Designing a minibinder against sporulation protein YabP

The target is YabP from Carboxydocella, possibly a single domain of it: MESKKTVTGQRLEVLNREEVIITGVEHVDSFDEQVISLKTNLGNLILKGEGLNITQLNMEEGKLVVQGYLYSLTYAETKGGKSKGIFDKLLK

The starting binder has 84 residues: NEVKVIEKSAIIGKKRLDIELRVFRNDEEGTYELELYARLFDENGNEIRKFNFSIEGSESKKEEMKKYFRRKIKLAIKLFKKLQ

The predicted pose of the binder on its target:
Amino acid sequence: MESKKTVTGQRLEVLNREEVIITGVEHVDSFDEQVISLKTNLGNLILKGEGLNITQLNMEEGKLVVQGYLYSLTYAETKGGKSKGIFDKLLK
Amino acid sequence: NEVKVIEKSAIIGKKRLDIELRVFRNDEEGTYELELYARLFDENGNEIRKFNFSIEGSESKKEEMKKYFRRKIKLAIKLFKKLQ
């Protein structure tokens, strides 16, 4: 993370593909050993892997710690959920 | 500040699962921390597996925290049954 502590952004840390630390988490939609689905301040985030286990969740800091072997980490767009949709229409 | 501990045990096949739930309340910050310690023992009493989980949040998120906590316990039981 390069930001100072006054920045309210999001940080993703992947350690050896065996531990993931995520900030900016607003809600954990679902989780099991293969898939974890999150709502974050920067959109929905999907983790896929094997033996995934949430070991810590701090709801005040929006911090989540996941252990397990990570296959992928994807920001998933939701239908009609883009924050810039009206700008895109205006530009056309 | 307040600490509450709840303990449960269950037999799964020939194994014993012990679950310890801890609830910490910080009155000054208005926050709760819920901790889960799940330990699996074989038929001879040896600990063969354990899982832990903690969740922290404000009083206003108490019901949401309990929902995650219950799902985590259910998942831990499922995983321990697979080790059978």

The site lies mostly on target strands and spans two stretches, E26 to E33 and L52 to E60. Strand 4 of the binder pairs with the second stretch through backbone hydrogen bonds, while helix 1 lays side chains over target V28, F31, L57 and M59.

All structures and binding effects here are inferred by computation, not observed. Each trial edits the parent sequence, meaning the best design so far. Target residues are always labelled as such, and all others belong to the binder.

1. We begin with F53→Y/M65→E/R71→A/L79→M: predicted binding worsens greatly. In the parent sequence, F53 on strand 4 rests against target I54, T55 and L57, while M65, R71 and L79 on the helix meet target M59, F31 and E33, respectively. The variant cannot be placed reliably on the target. A charge beside target M59 and lost cover for target F31 are plausible costs, but no edit is tested alone.

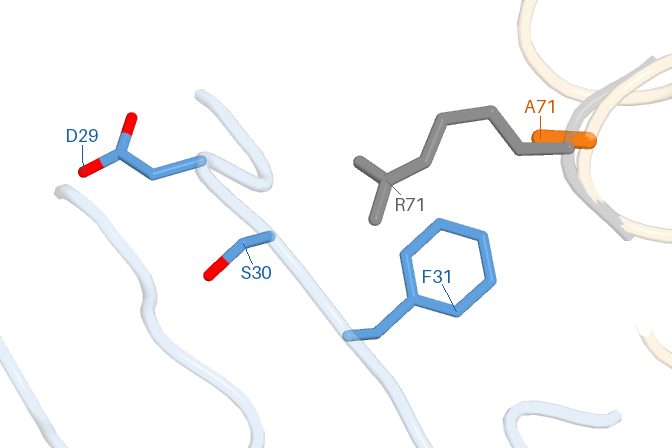
R71→A near target D29, S30 and F31, overlaid on the parent pose, with the old side chain gray, the new one orange and target residues blue. Here and below, any dashes link polar atoms that lie close in one sampled model; the discussion ignores those that don't recur across predictions.

2. N52→D/S58→T/K61→E/Y68→F: a far worse binder by prediction. No dependable pose emerges, so we can only reason from the old contacts. S58 hydrogen-bonds to target E60, K61 to the backbone of target M59, and Y68 to target H27 and the backbone of target V28. Phenylalanine lacks the hydroxyl that Y68 offers, and glutamate at 61 may repel target E60.

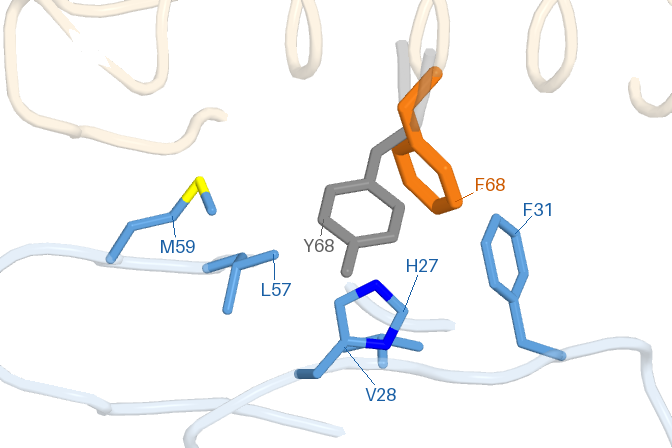
Y68→F overlaid on the parent pose, with target H27, V28, F31, L57 and M59.

3. The L75→Y variant looks like a better binder than the parent sequence in the model. Leucine at this helix position touches only target F31. Tyrosine spreads across target F31, D32 and E33 and hydrogen-bonds to the backbone of the last. Elsewhere, F51 gains contact with target N53, E56 bonds to target N58, and K72 bonds to the backbone of target I54. The broad ring probably covers this patch more fully, and the edit is carried forward.

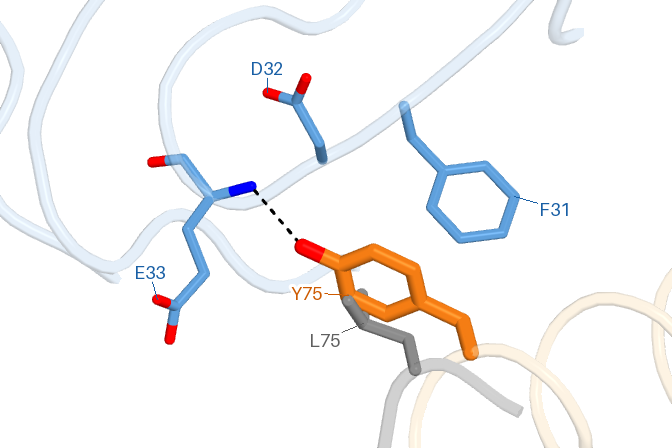
L75→Y with target F31, D32 and E33.

4. The binder bearing K72→Q is predicted to outperform the parent sequence. Glutamine keeps this helix position's contact with target F31 and its bond to the backbone of target I54, but gives up the bond to target N53. K61 gains a salt bridge to target E60, while some hydrogen bonds elsewhere disappear. A neutral donor may be easier than a charge to bury beside these nonpolar residues. Q72 is kept.

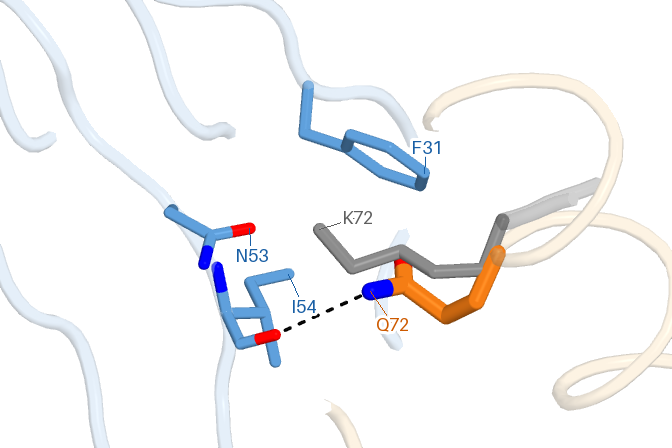
K72→Q with target F31, N53 and I54.

5. Next comes R49→K/F53→L/S54→T/R71→L: modelled binding worsens sharply. The edits disturb R49's salt bridge to target E33, F53's packing along target I54 to L57, and R71's bond to the backbone of target V28, which a leucine side chain cannot make. S54 pairs through its backbone, so threonine is the least obvious suspect. Without a trustworthy pose, the cause stays open.

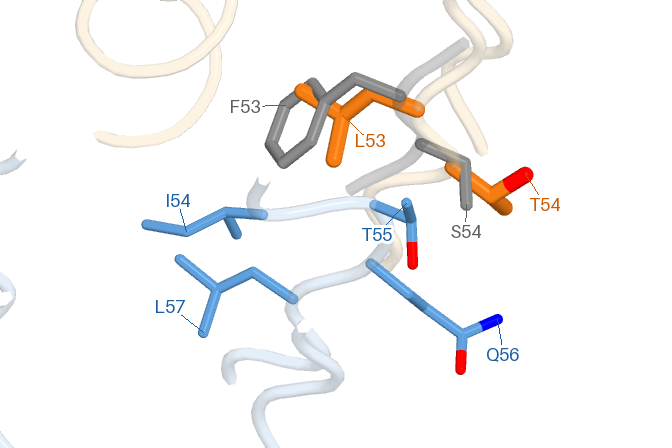
F53→L/S54→T overlaid on the parent pose, with target I54, T55, Q56 and L57.

6. I55→V: a worse binder, as computed. This strand 4 side chain lies against target L57 and M59 both before and after the edit. Valine is one carbon smaller, but the unchanged contacts do not explain the decline.

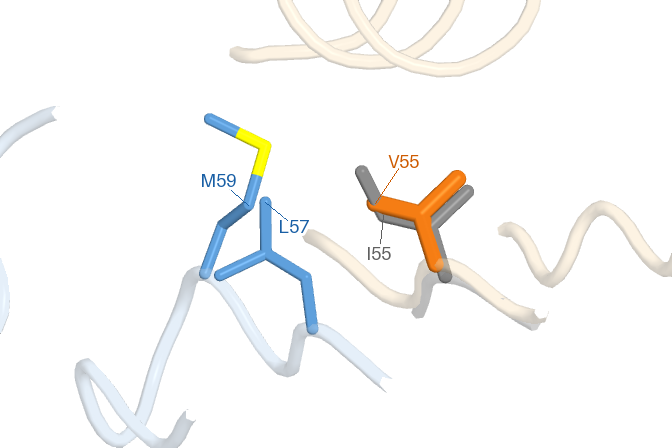
I55→V with target L57 and M59.

7. The N52→S/I55→M/K61→Y/Q72→W variant looks like a weaker binder than the parent sequence in the prediction. Position 52 stays at the fringe of the interface, and M55 loses touch with target M59. Y61 lies against target M59 and E60 without lysine's hydrogen bond or salt bridge. W72 reaches target V28, F31 and I54 but drops the backbone bond. The added aromatic surface may not repay the lost polar contacts.

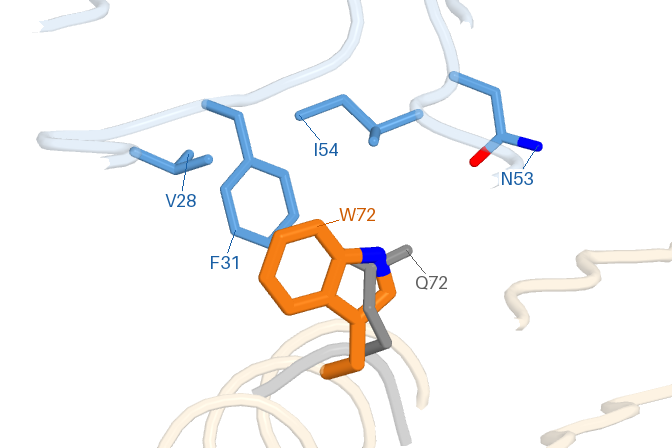
Q72→W with target V28, F31, N53 and I54.

8. The binder bearing R71→K is expected to fall far below the parent sequence. Lysine leans on target F31 instead of bonding to the backbone of target V28. Despite some new contacts elsewhere, the salt bridges of R49 and K61 vanish, as does Y68's contact with target M59. Since the charge is unchanged, arginine's reach and bonding geometry appear to be what matters.

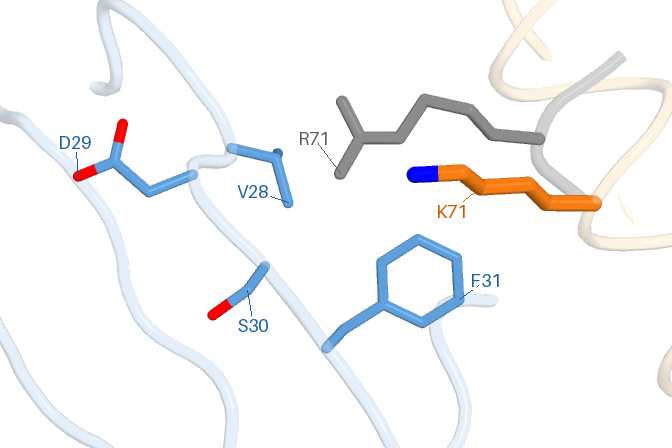
R71→K with target V28, D29, S30 and F31.

9. Now consider E56→T/L79→I: predicted binding improves. T56 preserves the backbone pairing with target L57 and M59 and adds packing against target N58. On the helix, I79 makes no lasting contact in this model, where leucine touched target E33. Threonine's preference for strands could help, although the credit cannot be divided. Both edits enter the parent sequence.

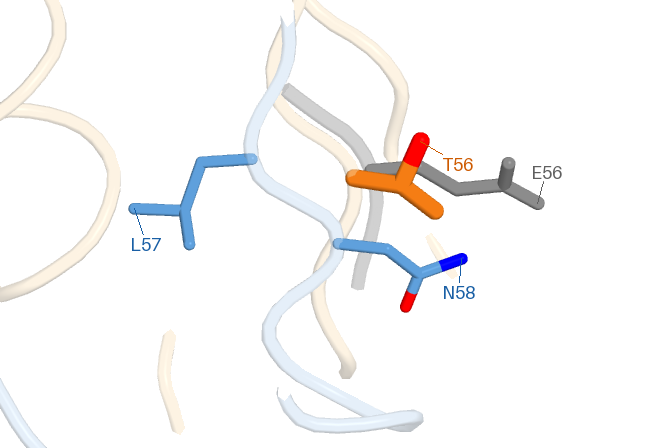
E56→T with target L57 and N58.

10. N52→P/S54→T/T56→D/M65→I: a much poorer predicted binder. Its placement on the target is uncertain. Three edits fall on strand 4, where positions 54 and 56 pair with target T55, L57 and M59. Proline removes a backbone donor and aspartate is a poor strand former, so the pairing may suffer. Branched isoleucine may also suit the helix less well than M65, which touches target M59.

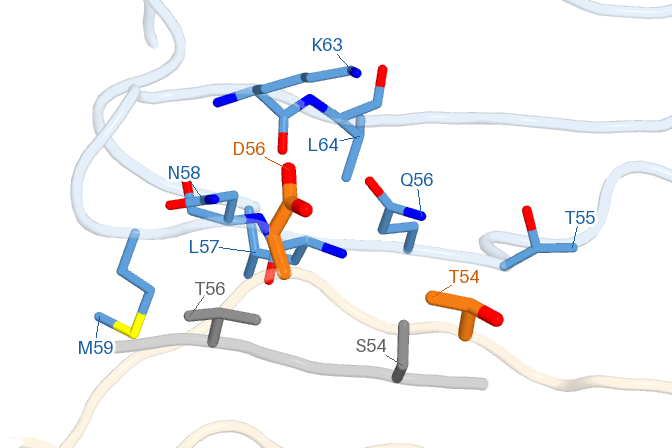
T56→D/S54→T overlaid on the parent pose, with target residues including T55, L57, N58 and M59.

11. The K14→G/F51→N/S54→T/Y75→F variant looks like a stronger binder than the parent sequence, as modelled. Loop position 14 has no stable contact either way, N51 only grazes target N53 where phenylalanine packed against it, and T54 keeps the strand pairing. F75 gives up hydrogen bonds to the backbone of target E33 and L52 but packs across target F31, D32, E33 and N53. The hydroxyl thus seems dispensable, though the gain belongs to the set. All four edits are kept.

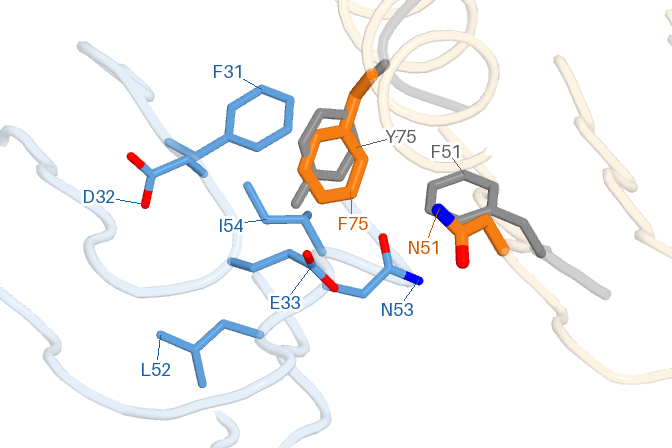
Y75→F/F51→N with target F31 to E33 and L52 to I54.

12. The binder bearing Q72→R/F75→Y is computed to underperform the parent sequence. R72 retains glutamine's contacts and adds a bond to target N53. Y75 bonds to the backbone of target E33 and L52 but leaves target N53, and K61 loses its salt bridge. Extra hydrogen bonds are therefore no guarantee of improvement. A penalty for charge at 72 would agree with trial 4, but is not isolated here.

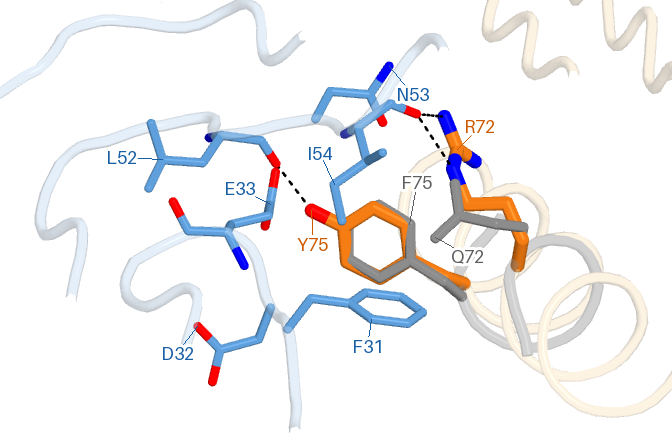
F75→Y/Q72→R with target F31 to E33 and L52 to I54.

13. The edits here are M65→I/F75→Y: computed binding worsens greatly. I65 still touches target M59, while Y75 trades packing on target E33 and N53 for a bond to the backbone of target L52. K61 loses both its bond to target M59 and its salt bridge to target E60. One possibility is that branching at 65 unsettles the helix and the adjoining loop that carries K61.

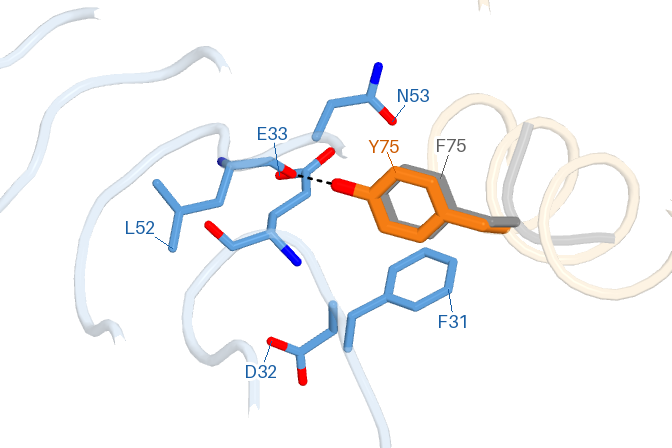
F75→Y with target F31, D32, E33, L52 and N53.

14. T56→E/F75→Q: a far weaker binder in the model. No convincing complex is found. The edits replace the threonine that touches target N58 and the ring that covers target F31 to E33. Earlier designs form an interface with E56, which makes loss of the ring the likelier cause.

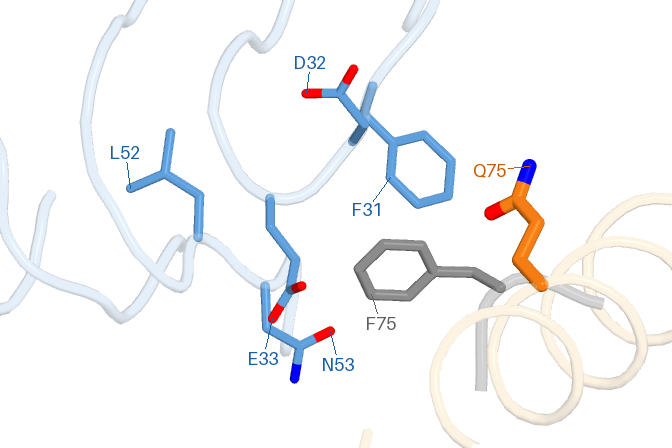
F75→Q overlaid on the parent pose, with target F31, D32, E33, L52 and N53.

15. The Y68→W variant looks, by prediction, like a much worse binder than the parent sequence. Tryptophan stays on target V28 and L57 and reaches target F31 and I54. However, it leaves target M59 and forfeits the bonds to target H27 and V28. M65 also loses target M59, and K61 its salt bridge. The larger ring may shift the helix away from that end of the site.

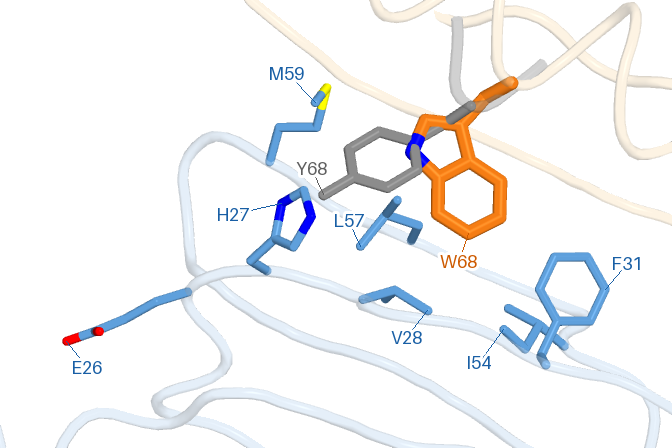
Y68→W with target residues including H27, V28, F31, I54, L57 and M59.

16. The binder bearing L40→Y/F75→Y is predicted to perform about like the parent sequence. Position 40, on strand 3, has no persistent target contact with either residue. Y75 again exchanges some packing for a bond to the backbone of target L52. Unless the edits offset each other, either ring serves at 75, which points toward R72 and I65 as the liabilities in trials 12 and 13. Neither edit is kept.

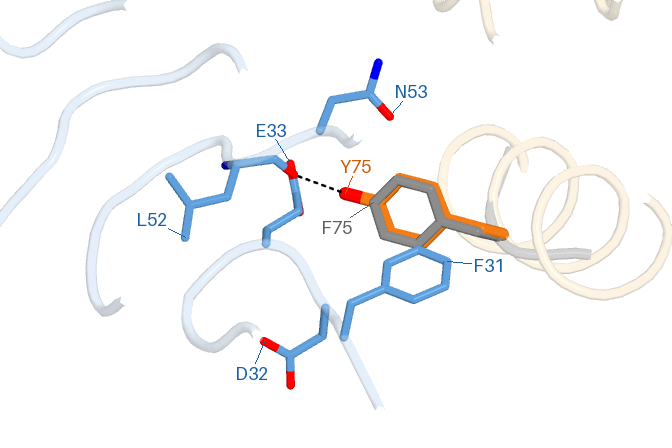
F75→Y beside target F31, D32, E33, L52 and N53.

17. We turn to Q72→L: expected binding worsens. Leucine touches target F31 and I54, but its side chain cannot bond to the target backbone. F53 also loses its packing on target I54, Q56 and L57, although R71 gains a bond to the backbone of target D29. Neutrality alone seems insufficient at 72, where glutamine also satisfies a backbone group.

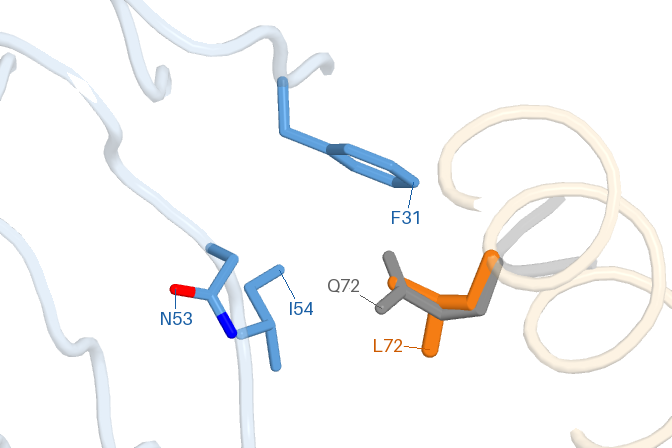
Q72→L with target F31, N53 and I54.

18. I55→V: essentially no change in predicted binding. Valine again keeps contact with target L57 and M59, while F53 slips off target Q56. The same edit is unfavorable in trial 6, so its cost seems to depend on the surrounding sequence, for reasons the contacts do not reveal. The parent sequence retains I55.

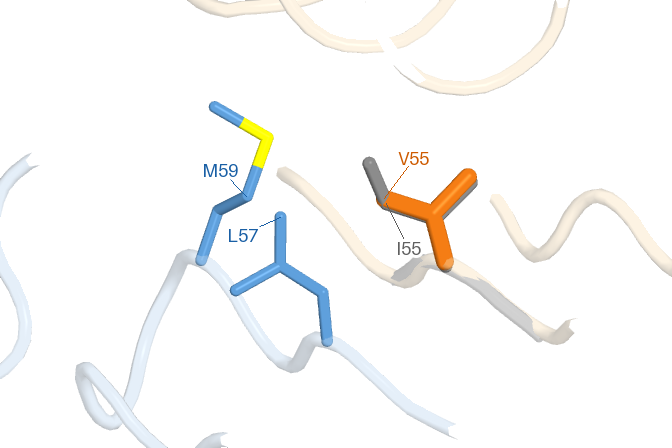
I55→V beside target L57 and M59.

The best design overall comes from trial 11: NEVKVIEKSAIIGGKRLDIELRVFRNDEEGTYELELYARLFDENGNEIRKNNFTITGSESKKEEMKKYFRRQIKFAIKIFKKLQ

It differs from the start by K14→G/F51→N/S54→T/E56→T/K72→Q/L75→F/L79→I. It is predicted to bind far better, with a confidently modelled interface.

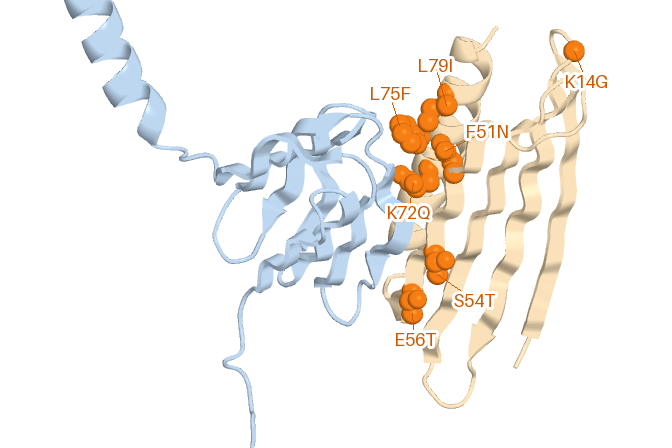
The final complex, with the target pale blue, the binder pale orange and side chains that differ from the start as orange spheres.

Against this target, the predictions favor a paired strand backed by a closely fitting helix. On the strand, threonines at 54 and 56 suit backbone pairing with target T55, L57 and M59, while F53 and I55 supply nonpolar packing. R49 and K61 place positive charges against target E33 and E60 at either end of the site.

On the helix, they favor methionine at 65 against target M59, tyrosine at 68 for both packing and hydrogen bonding, and arginine at 71 to reach the backbone of target V28. Position 72 does best with glutamine, a neutral donor to the backbone of target I54, and position 75 with phenylalanine or tyrosine over target F31. They argue against tryptophan at 68, lysine at 71, and lysine or leucine at 72. Less certainly, because the edits come in groups, they also disfavor proline or aspartate in the pairing strand, branching or charge at 65, arginine or tryptophan at 72, and loss of the ring at 75.